Mutating a nanobody against ribosomal protein L35Ae

The target is the eukaryotic ribosomal protein L35Ae: MATDRLYSKGRVLGYERAMRNQNPNTSLIQVEGVQTTKDAQFYLGKRIAYVYRAKREVNGSKIRVIWGRIARTHGTNGVVKARFRNNLPPKSFGASVRIVSSQGT

The starting binder is a nanobody of 117 residues: QVQLQESGGGLVQAGGSLRLSCKASGITFSKYIMTWYRQAPGKERELVALINTQGYGNTVDSVKGRFTISRDNVQNTVYLEMNNLKPEDTAVYYCNALNVYLNLRYWGQGTQVTVSS

The site on the target combines strands (including Arg11, Leu13, Tyr15, Leu28, Gln30, Gly94 and Ala95), helical residues (Lys91 and Ser92) and loops (including Arg17, Gln35, Phe93 and the stretch from His74 to Asn77). Residues are numbered sequentially along each chain, with no antibody numbering scheme. Every structure and every change in binding described here is computed, and none is measured. Each trial mutates the current lead, meaning the best design so far. We begin with the starting nanobody, which has no reliably predicted position on the target.

Trial 1. Problem: With Y56R in CDR2 and L104E in CDR3, is the binder predicted to become less sticky toward the target? Solution: No, it is predicted to become stickier, and both mutations are carried forward. There are no dependable earlier contacts to compare, but the binder's Arg56 now lies against the target's Lys91 and Phe93, while its Glu104 only grazes the target's Asn77. Arginine's long side chain and flat tip can suit an aromatic neighbour. Since the mutations arrive together, however, neither can claim the gain.

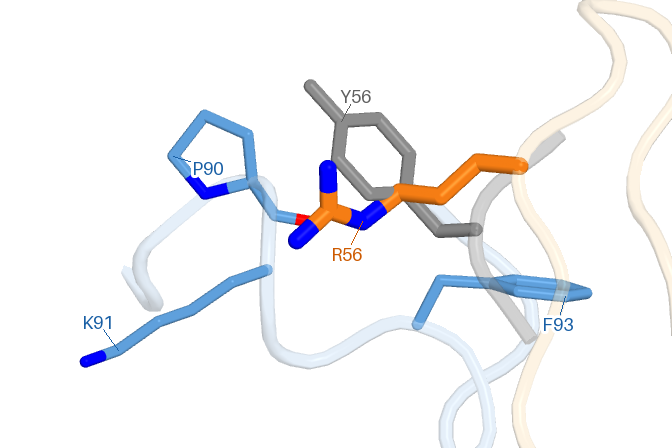
Y56R near the target's Pro90, Lys91 and Phe93, with the old side chain in gray, the new one in orange and target residues in blue. These views use one predicted model apiece and draw its polar contacts as dashes; the text follows the consensus of the predictions, so the two can differ.

Trial 2. Problem: Does Y101L, in CDR3, gain or lose predicted affinity? Solution: It loses a great deal, and the current lead stays. The binder's Tyr101 hydrogen-bonds to the backbone of the target's Tyr15 and rests against Arg17 and Leu28. With leucine, the binder can no longer be placed with confidence. Leucine is hydrophobic but has neither ring nor hydroxyl, which suggests that this spot needs tyrosine's pairing of a flat surface with a polar tip.

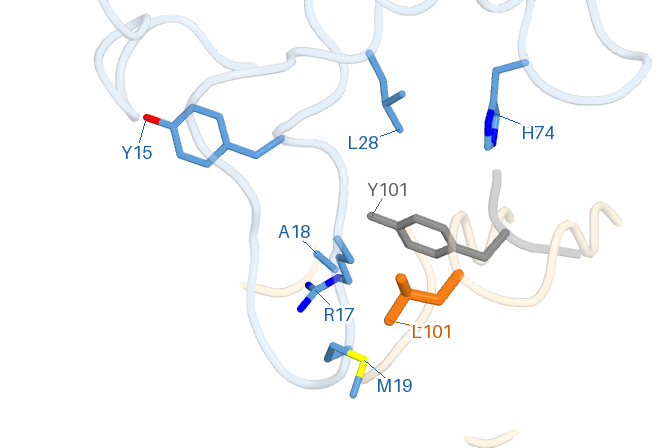
Y101L among the target's Tyr15, Arg17, Leu28 and His74.

Trial 3. Problem: We need a binder at least as good as the current lead. Is N52V, in CDR2, expected to clear that bar? Solution: Yes, it surpasses it in the prediction and becomes the current lead. The binder's Asn52 and Val52 both touch the target's Phe93, and a nonpolar valine is plausibly the better partner for that ring. The neighbours shift too. The binder's Gln54 reaches Phe93, its Arg56 hydrogen-bonds to the Lys91 backbone, and its Thr59 backbone bonds to the target's Arg11. Meanwhile the binder's Ile33 and Leu50 leave Phe93, and Leu50 also leaves Gly94. The gain may therefore reflect a reseating of the whole loop.

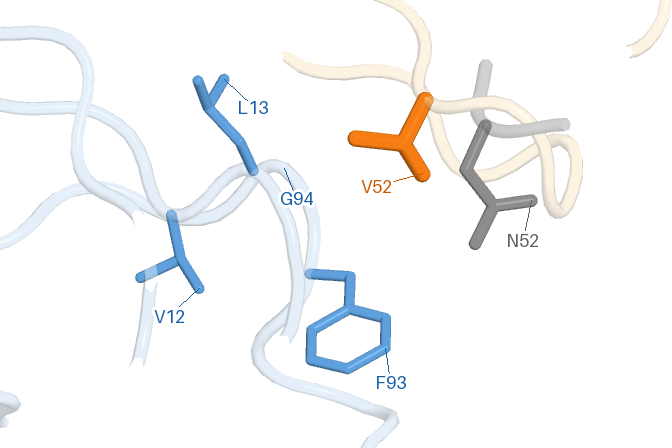
N52V beside the target's Val12, Leu13, Phe93 and Gly94.

Trial 4. Problem: How does a variant with L50W in CDR2 and L98G in CDR3 compare with the current lead? Solution: It is predicted to underperform by a wide margin and is dropped. In the lead, the binder's Leu50 leans on the target's Arg11, and its Leu98 on the target's Asn77. The variant has no dependable binding position. Tryptophan may crowd one contact while glycine empties the other, and this trial cannot separate the two effects.

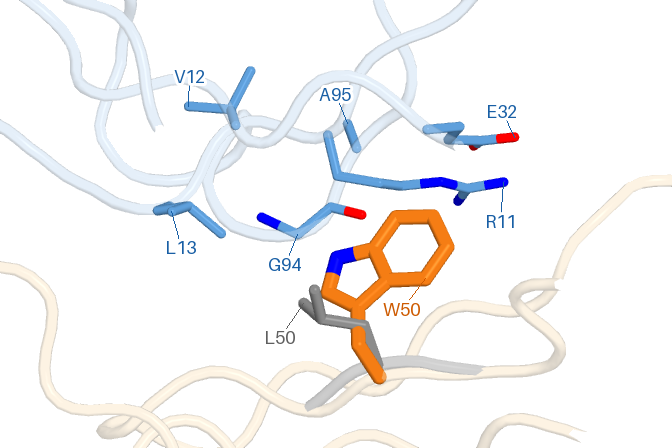
L50W, laid onto the earlier design's pose, near the target's Arg11, Leu13, Glu32 and Gly94.

Trial 5. Problem: Does Q54Y, in CDR2, make the modelled binder less sticky? Solution: Yes, it is predicted to be much less sticky, so glutamine stays. The binder's Gln54 lies against the target's Phe93, and so does Tyr54. The contacts do not explain the loss, but they do show that setting one aromatic ring beside another is no guarantee of improvement.

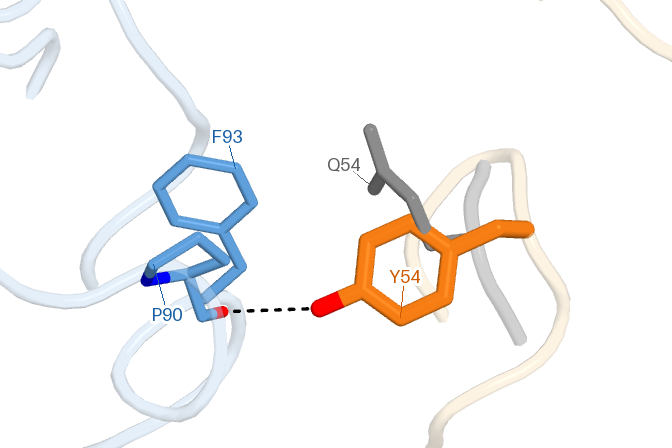
Q54Y next to the target's Pro90 and Phe93.

Trial 6. Problem: With N103D in CDR3, does computed affinity rise or fall? Solution: It rises, and this variant becomes the current lead. The binder's Asn103 already touches the target's Gly75 and hydrogen-bonds to Thr76, including its backbone, and to Asn77. Asp103 keeps all of this, fits against Thr76, and adds a bond from its own backbone to Asn77. Aspartate has nearly the same shape as asparagine, and its charged carboxylate is probably a better acceptor for the hydrogen-bond donors of this target loop.

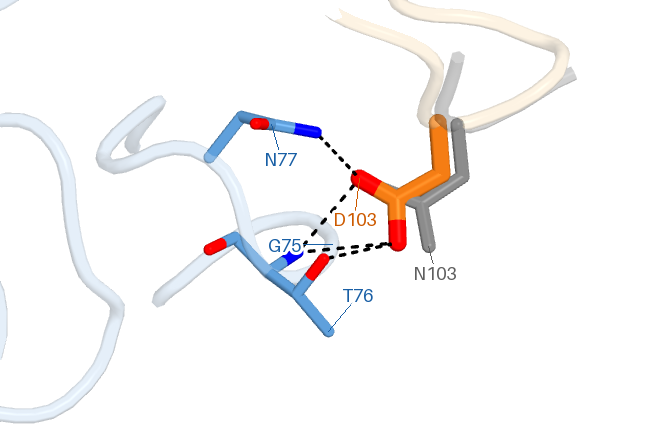
N103D at the target's Gly75, Thr76 and Asn77.

Trial 7. Problem: Is a variant with L50V and D103R expected to be at least as good as the current lead? Solution: No, it is predicted to fall far short, and neither mutation is kept. The lead has Leu50 against the target's Arg11 and Asp103 bonded to the target's Thr76 and Asn77, whereas the variant finds no convincing placement. Valine shortens the first side chain. Arginine replaces a compact acceptor with a long, positive donor. Either could be responsible, or both.

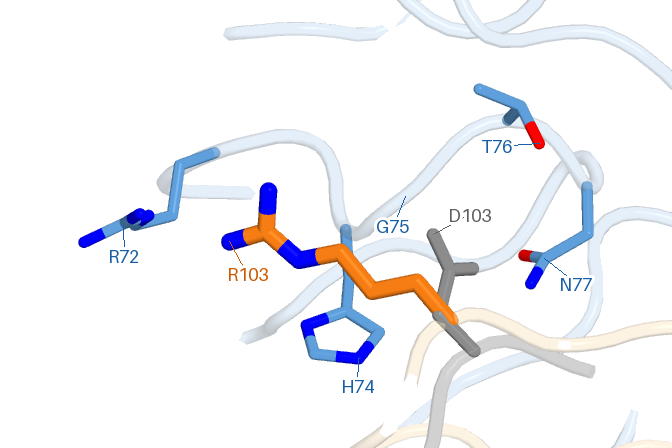
D103R near the target's Arg72 and the loop from His74 to Asn77.

Trial 8. Problem: How do L50F and D103N together measure up against the current lead? Solution: The prediction puts them far below it, and the lead stands. The binder's contacts at the target's Arg11 and Gly75 to Asn77 give way to an uncertain pose. Here we can reason further: restoring Asn103 simply recreates the lead from trial 3, which did dock convincingly. The only difference from that design is Phe50, so the lost pose points to L50F, perhaps because the ring is too bulky beside Arg11.

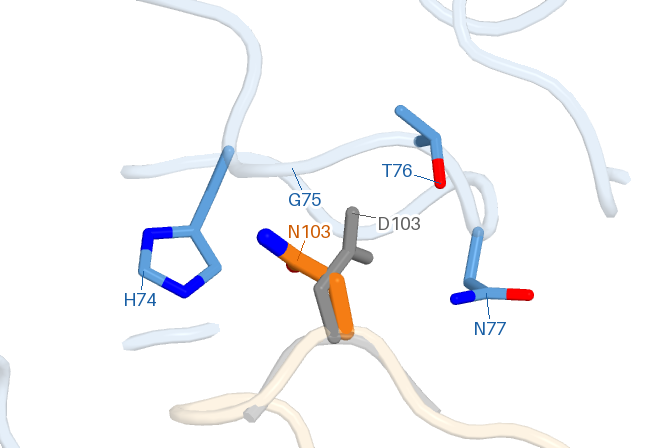
D103N, laid onto the earlier design's pose, beside the target's His74, Gly75, Thr76 and Asn77.

Trial 9. Problem: With L50F and Y101W, should we expect a less sticky binder? Solution: Yes, it is predicted to be far less sticky and is set aside. In the lead, Leu50 meets the target's Arg11, while Tyr101 covers the target's Arg17 and Leu28 and hydrogen-bonds to Arg17 and the Tyr15 backbone. The variant cannot be docked reliably. Tryptophan is larger than tyrosine and lacks its hydroxyl, but Phe50 is already suspect, so we cannot judge tryptophan alone.

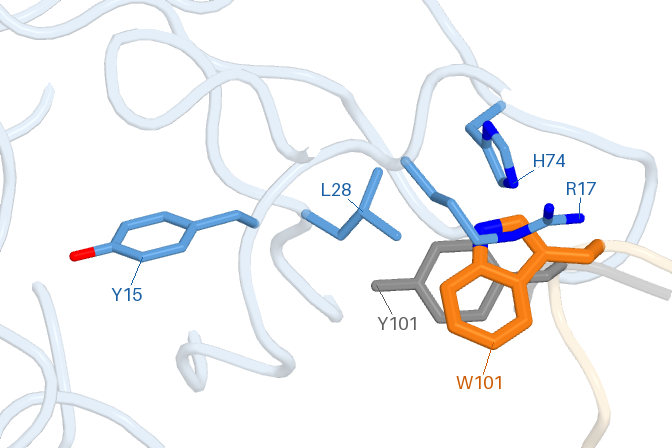
Y101W among the target's Tyr15, Arg17, Leu28 and His74.

Trial 10. Problem: Does L50G gain or lose affinity in the model? Solution: It loses predicted affinity heavily, and leucine stays. Glycine removes the binder side chain that rests on the target's Arg11, and no trustworthy pose remains. This single mutation shows that position 50 matters in itself. Together with the phenylalanine result, it suggests a space that must be filled but not overfilled, which also fits the tryptophan and valine variants.

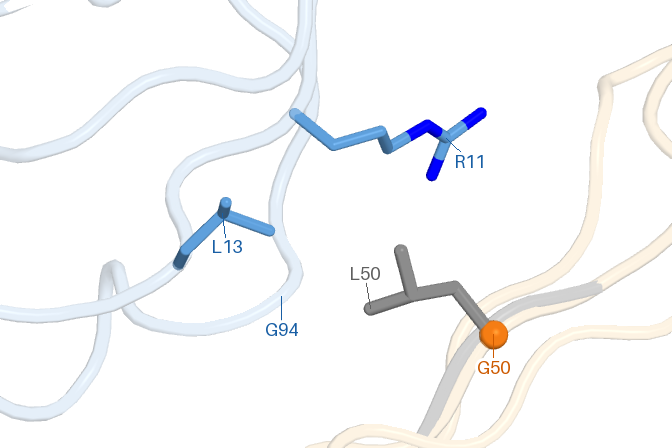
L50G, laid onto the earlier design's pose, near the target's Arg11, Leu13 and Gly94.

Trial 11. Problem: Is N58L, in CDR2, predicted to meet the standard of the current lead? Solution: No, it misses by a long way and is not kept. The binder's Asn58 touches the target's Gly94 and hydrogen-bonds to its backbone. Leu58 touches both Gly94 and Ala95, but its side chain cannot make that bond. Even a new bond from the binder's Arg56 to the Phe93 backbone does not rescue it. The exposed target backbone here seems to need a polar partner more than extra nonpolar contact.

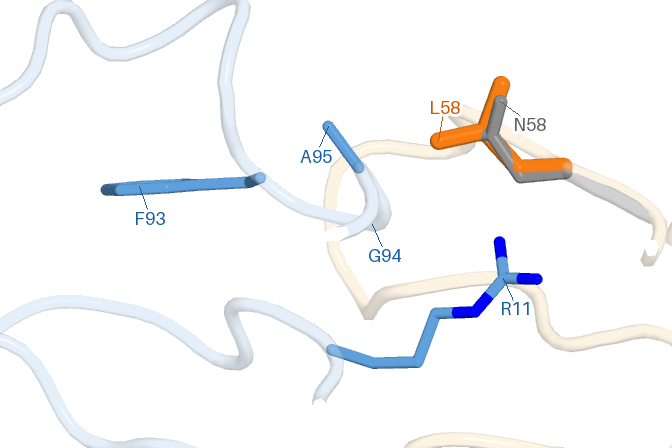
N58L beside the target's Arg11, Phe93, Gly94 and Ala95.

Trial 12. Problem: How does the pair N58E and R105H, the latter in CDR3, perform against the current lead? Solution: It is predicted to do much worse, so the lead is unchanged. The binder's Glu58 touches the target's Gly94 and Ala95 but loses asparagine's bond to the Gly94 backbone; a carboxylate cannot donate to a backbone carbonyl. The binder's Arg105 bonds to the target's Gln30 and the Asn77 backbone, while His105 touches and bonds to Asn77 alone. The binder's Arg56 also stops resting on Lys91. Position 58 echoes the previous trial, though the blame cannot be divided.

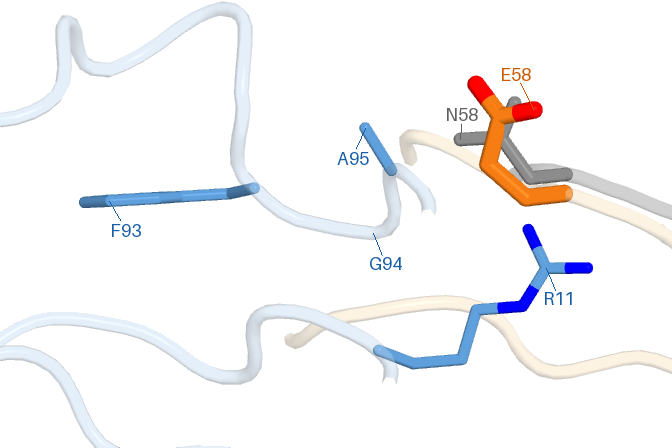
N58E beside the target's Arg11, Phe93, Gly94 and Ala95.

Trial 13. Problem: Does R56D leave the binder less sticky in the prediction? Solution: No, it is predicted to be about equally sticky, and the current lead keeps arginine. The binder's Arg56 lies along the target's Lys91 and bonds to its backbone, whereas Asp56 makes no lasting contact with the target. Those interactions are apparently dispensable in this design. A contact visible in a model need not contribute much.

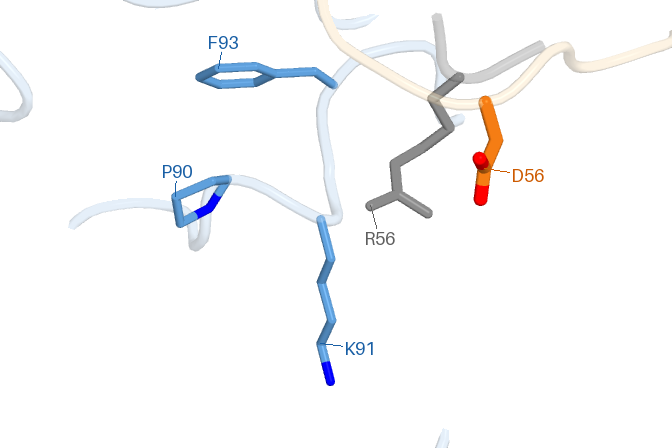
R56D near the target's Pro90, Lys91 and Phe93.

Trial 14. Problem: Do N58R and R105S together gain or lose computed affinity? Solution: They gain it, and both enter the current lead. The binder's Arg58 trades asparagine's bond to the target's Gly94 for bonds to the backbones of Lys91 and Phe93, while lying across Gly94 and Ala95. A long donor is well suited to reaching such backbone carbonyls. The binder's Ser105 still touches the target's Asn77 but gives up arginine's bonds to that residue and Gln30. In the binder's framework, Tyr37 gains a bond to the target's Gln35. The credit belongs to the pair.

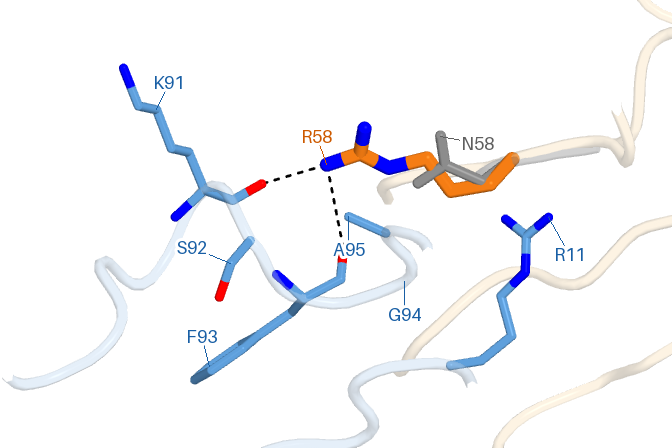
N58R near the target's Arg11 and the stretch from Lys91 to Ala95.

Trial 15. Problem: Is R58S expected to be at least as good as the current lead? Solution: Yes, it roughly matches it in the prediction, though without displacing it. The binder's Ser58 replaces arginine's bonds to the Lys91 and Phe93 backbones with bonds to the target's Arg11 and the Gly94 backbone. The binder's Leu50 also picks up the target's Leu13, and its Val100 picks up Val79. Hydrogen bonding to this stretch of backbone thus seems to matter more than length or positive charge.

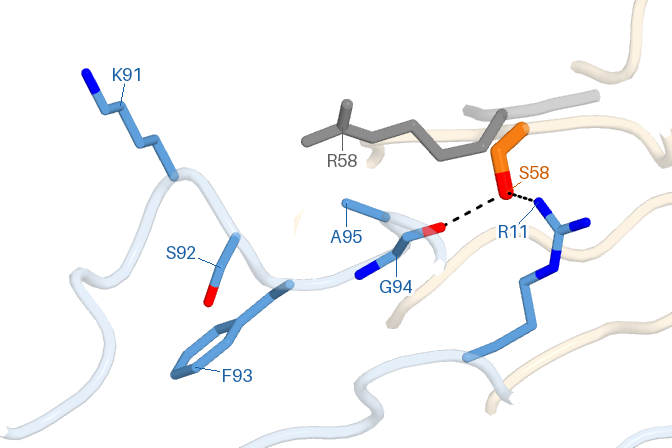
R58S near the target's Arg11, Lys91, Phe93 and Gly94.

Trial 16. Problem: How does a variant with R58T and Y101D compare with the current lead? Solution: It is predicted to be far weaker, and the lead stays. In place of arginine's bonds, the binder's Thr58 bonds to the target's Arg11 and Gly94 backbone, much as serine does, and its Val52 gains contact with the target's Leu13. The binder's Asp101 forms a salt bridge with the target's Arg17, but tyrosine's bond to the Tyr15 backbone and its packing on Arg17 and Leu28 are gone. Given trials 2 and 15, Y101D is the likelier cause, although it is not tested alone.

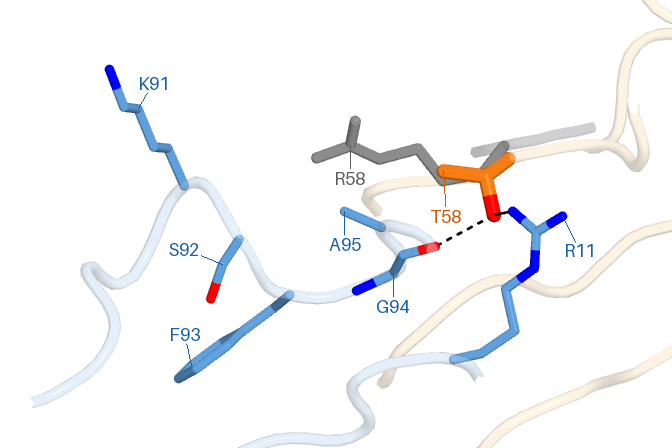
R58T near the target's Arg11, Lys91, Phe93 and Gly94.

The best design overall comes from trial 14 and carries N52V, Y56R, N58R, N103D, L104E and R105S. It has a confidently modelled interface and is predicted to bind far better than the starting nanobody.

Its sequence is: QVQLQESGGGLVQAGGSLRLSCKASGITFSKYIMTWYRQAPGKERELVALIVTQGRGRTVDSVKGRFTISRDNVQNTVYLEMNNLKPEDTAVYYCNALNVYLDESYWGQGTQVTVSS

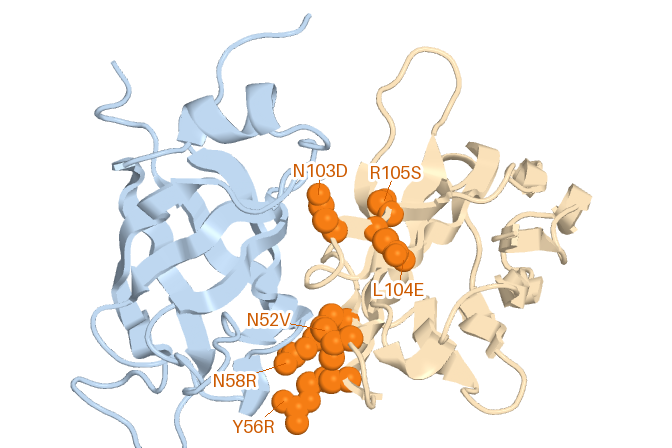
The whole final complex, with the target in pale blue, the binder in pale orange and the side chains that differ from the start as orange spheres.

What does this target want from a binder? In CDR2, the predictions favor leucine at 50 against the target's Arg11 and Gly94, and a small nonpolar valine at 52 against Phe93. At 58 they favor a side chain that donates hydrogen bonds to the target backbone between Lys91 and Gly94, with arginine and serine about equal. Position 56 accepts either charge.

In CDR3, they favor tyrosine at 101, bonded to the target's Tyr15 backbone and lying on Arg17 and Leu28, and aspartate at 103 to accept bonds from Thr76 and Asn77. Further support comes from the binder's Ile33 on the target's Leu13, Tyr37 at Gln35, the Thr59 backbone at Arg11, Val100 at Leu28 and His74, and Leu98 and Ser105 on Asn77.

The predictions argue against glycine or aromatic bulk at binder position 50, tyrosine at 54, leucine at 58 and leucine at 101. Valine at 50, glutamate at 58, glycine at 98, tryptophan or aspartate at 101, arginine at 103 and histidine at 105 also call for caution, though each fares poorly only as part of a pair.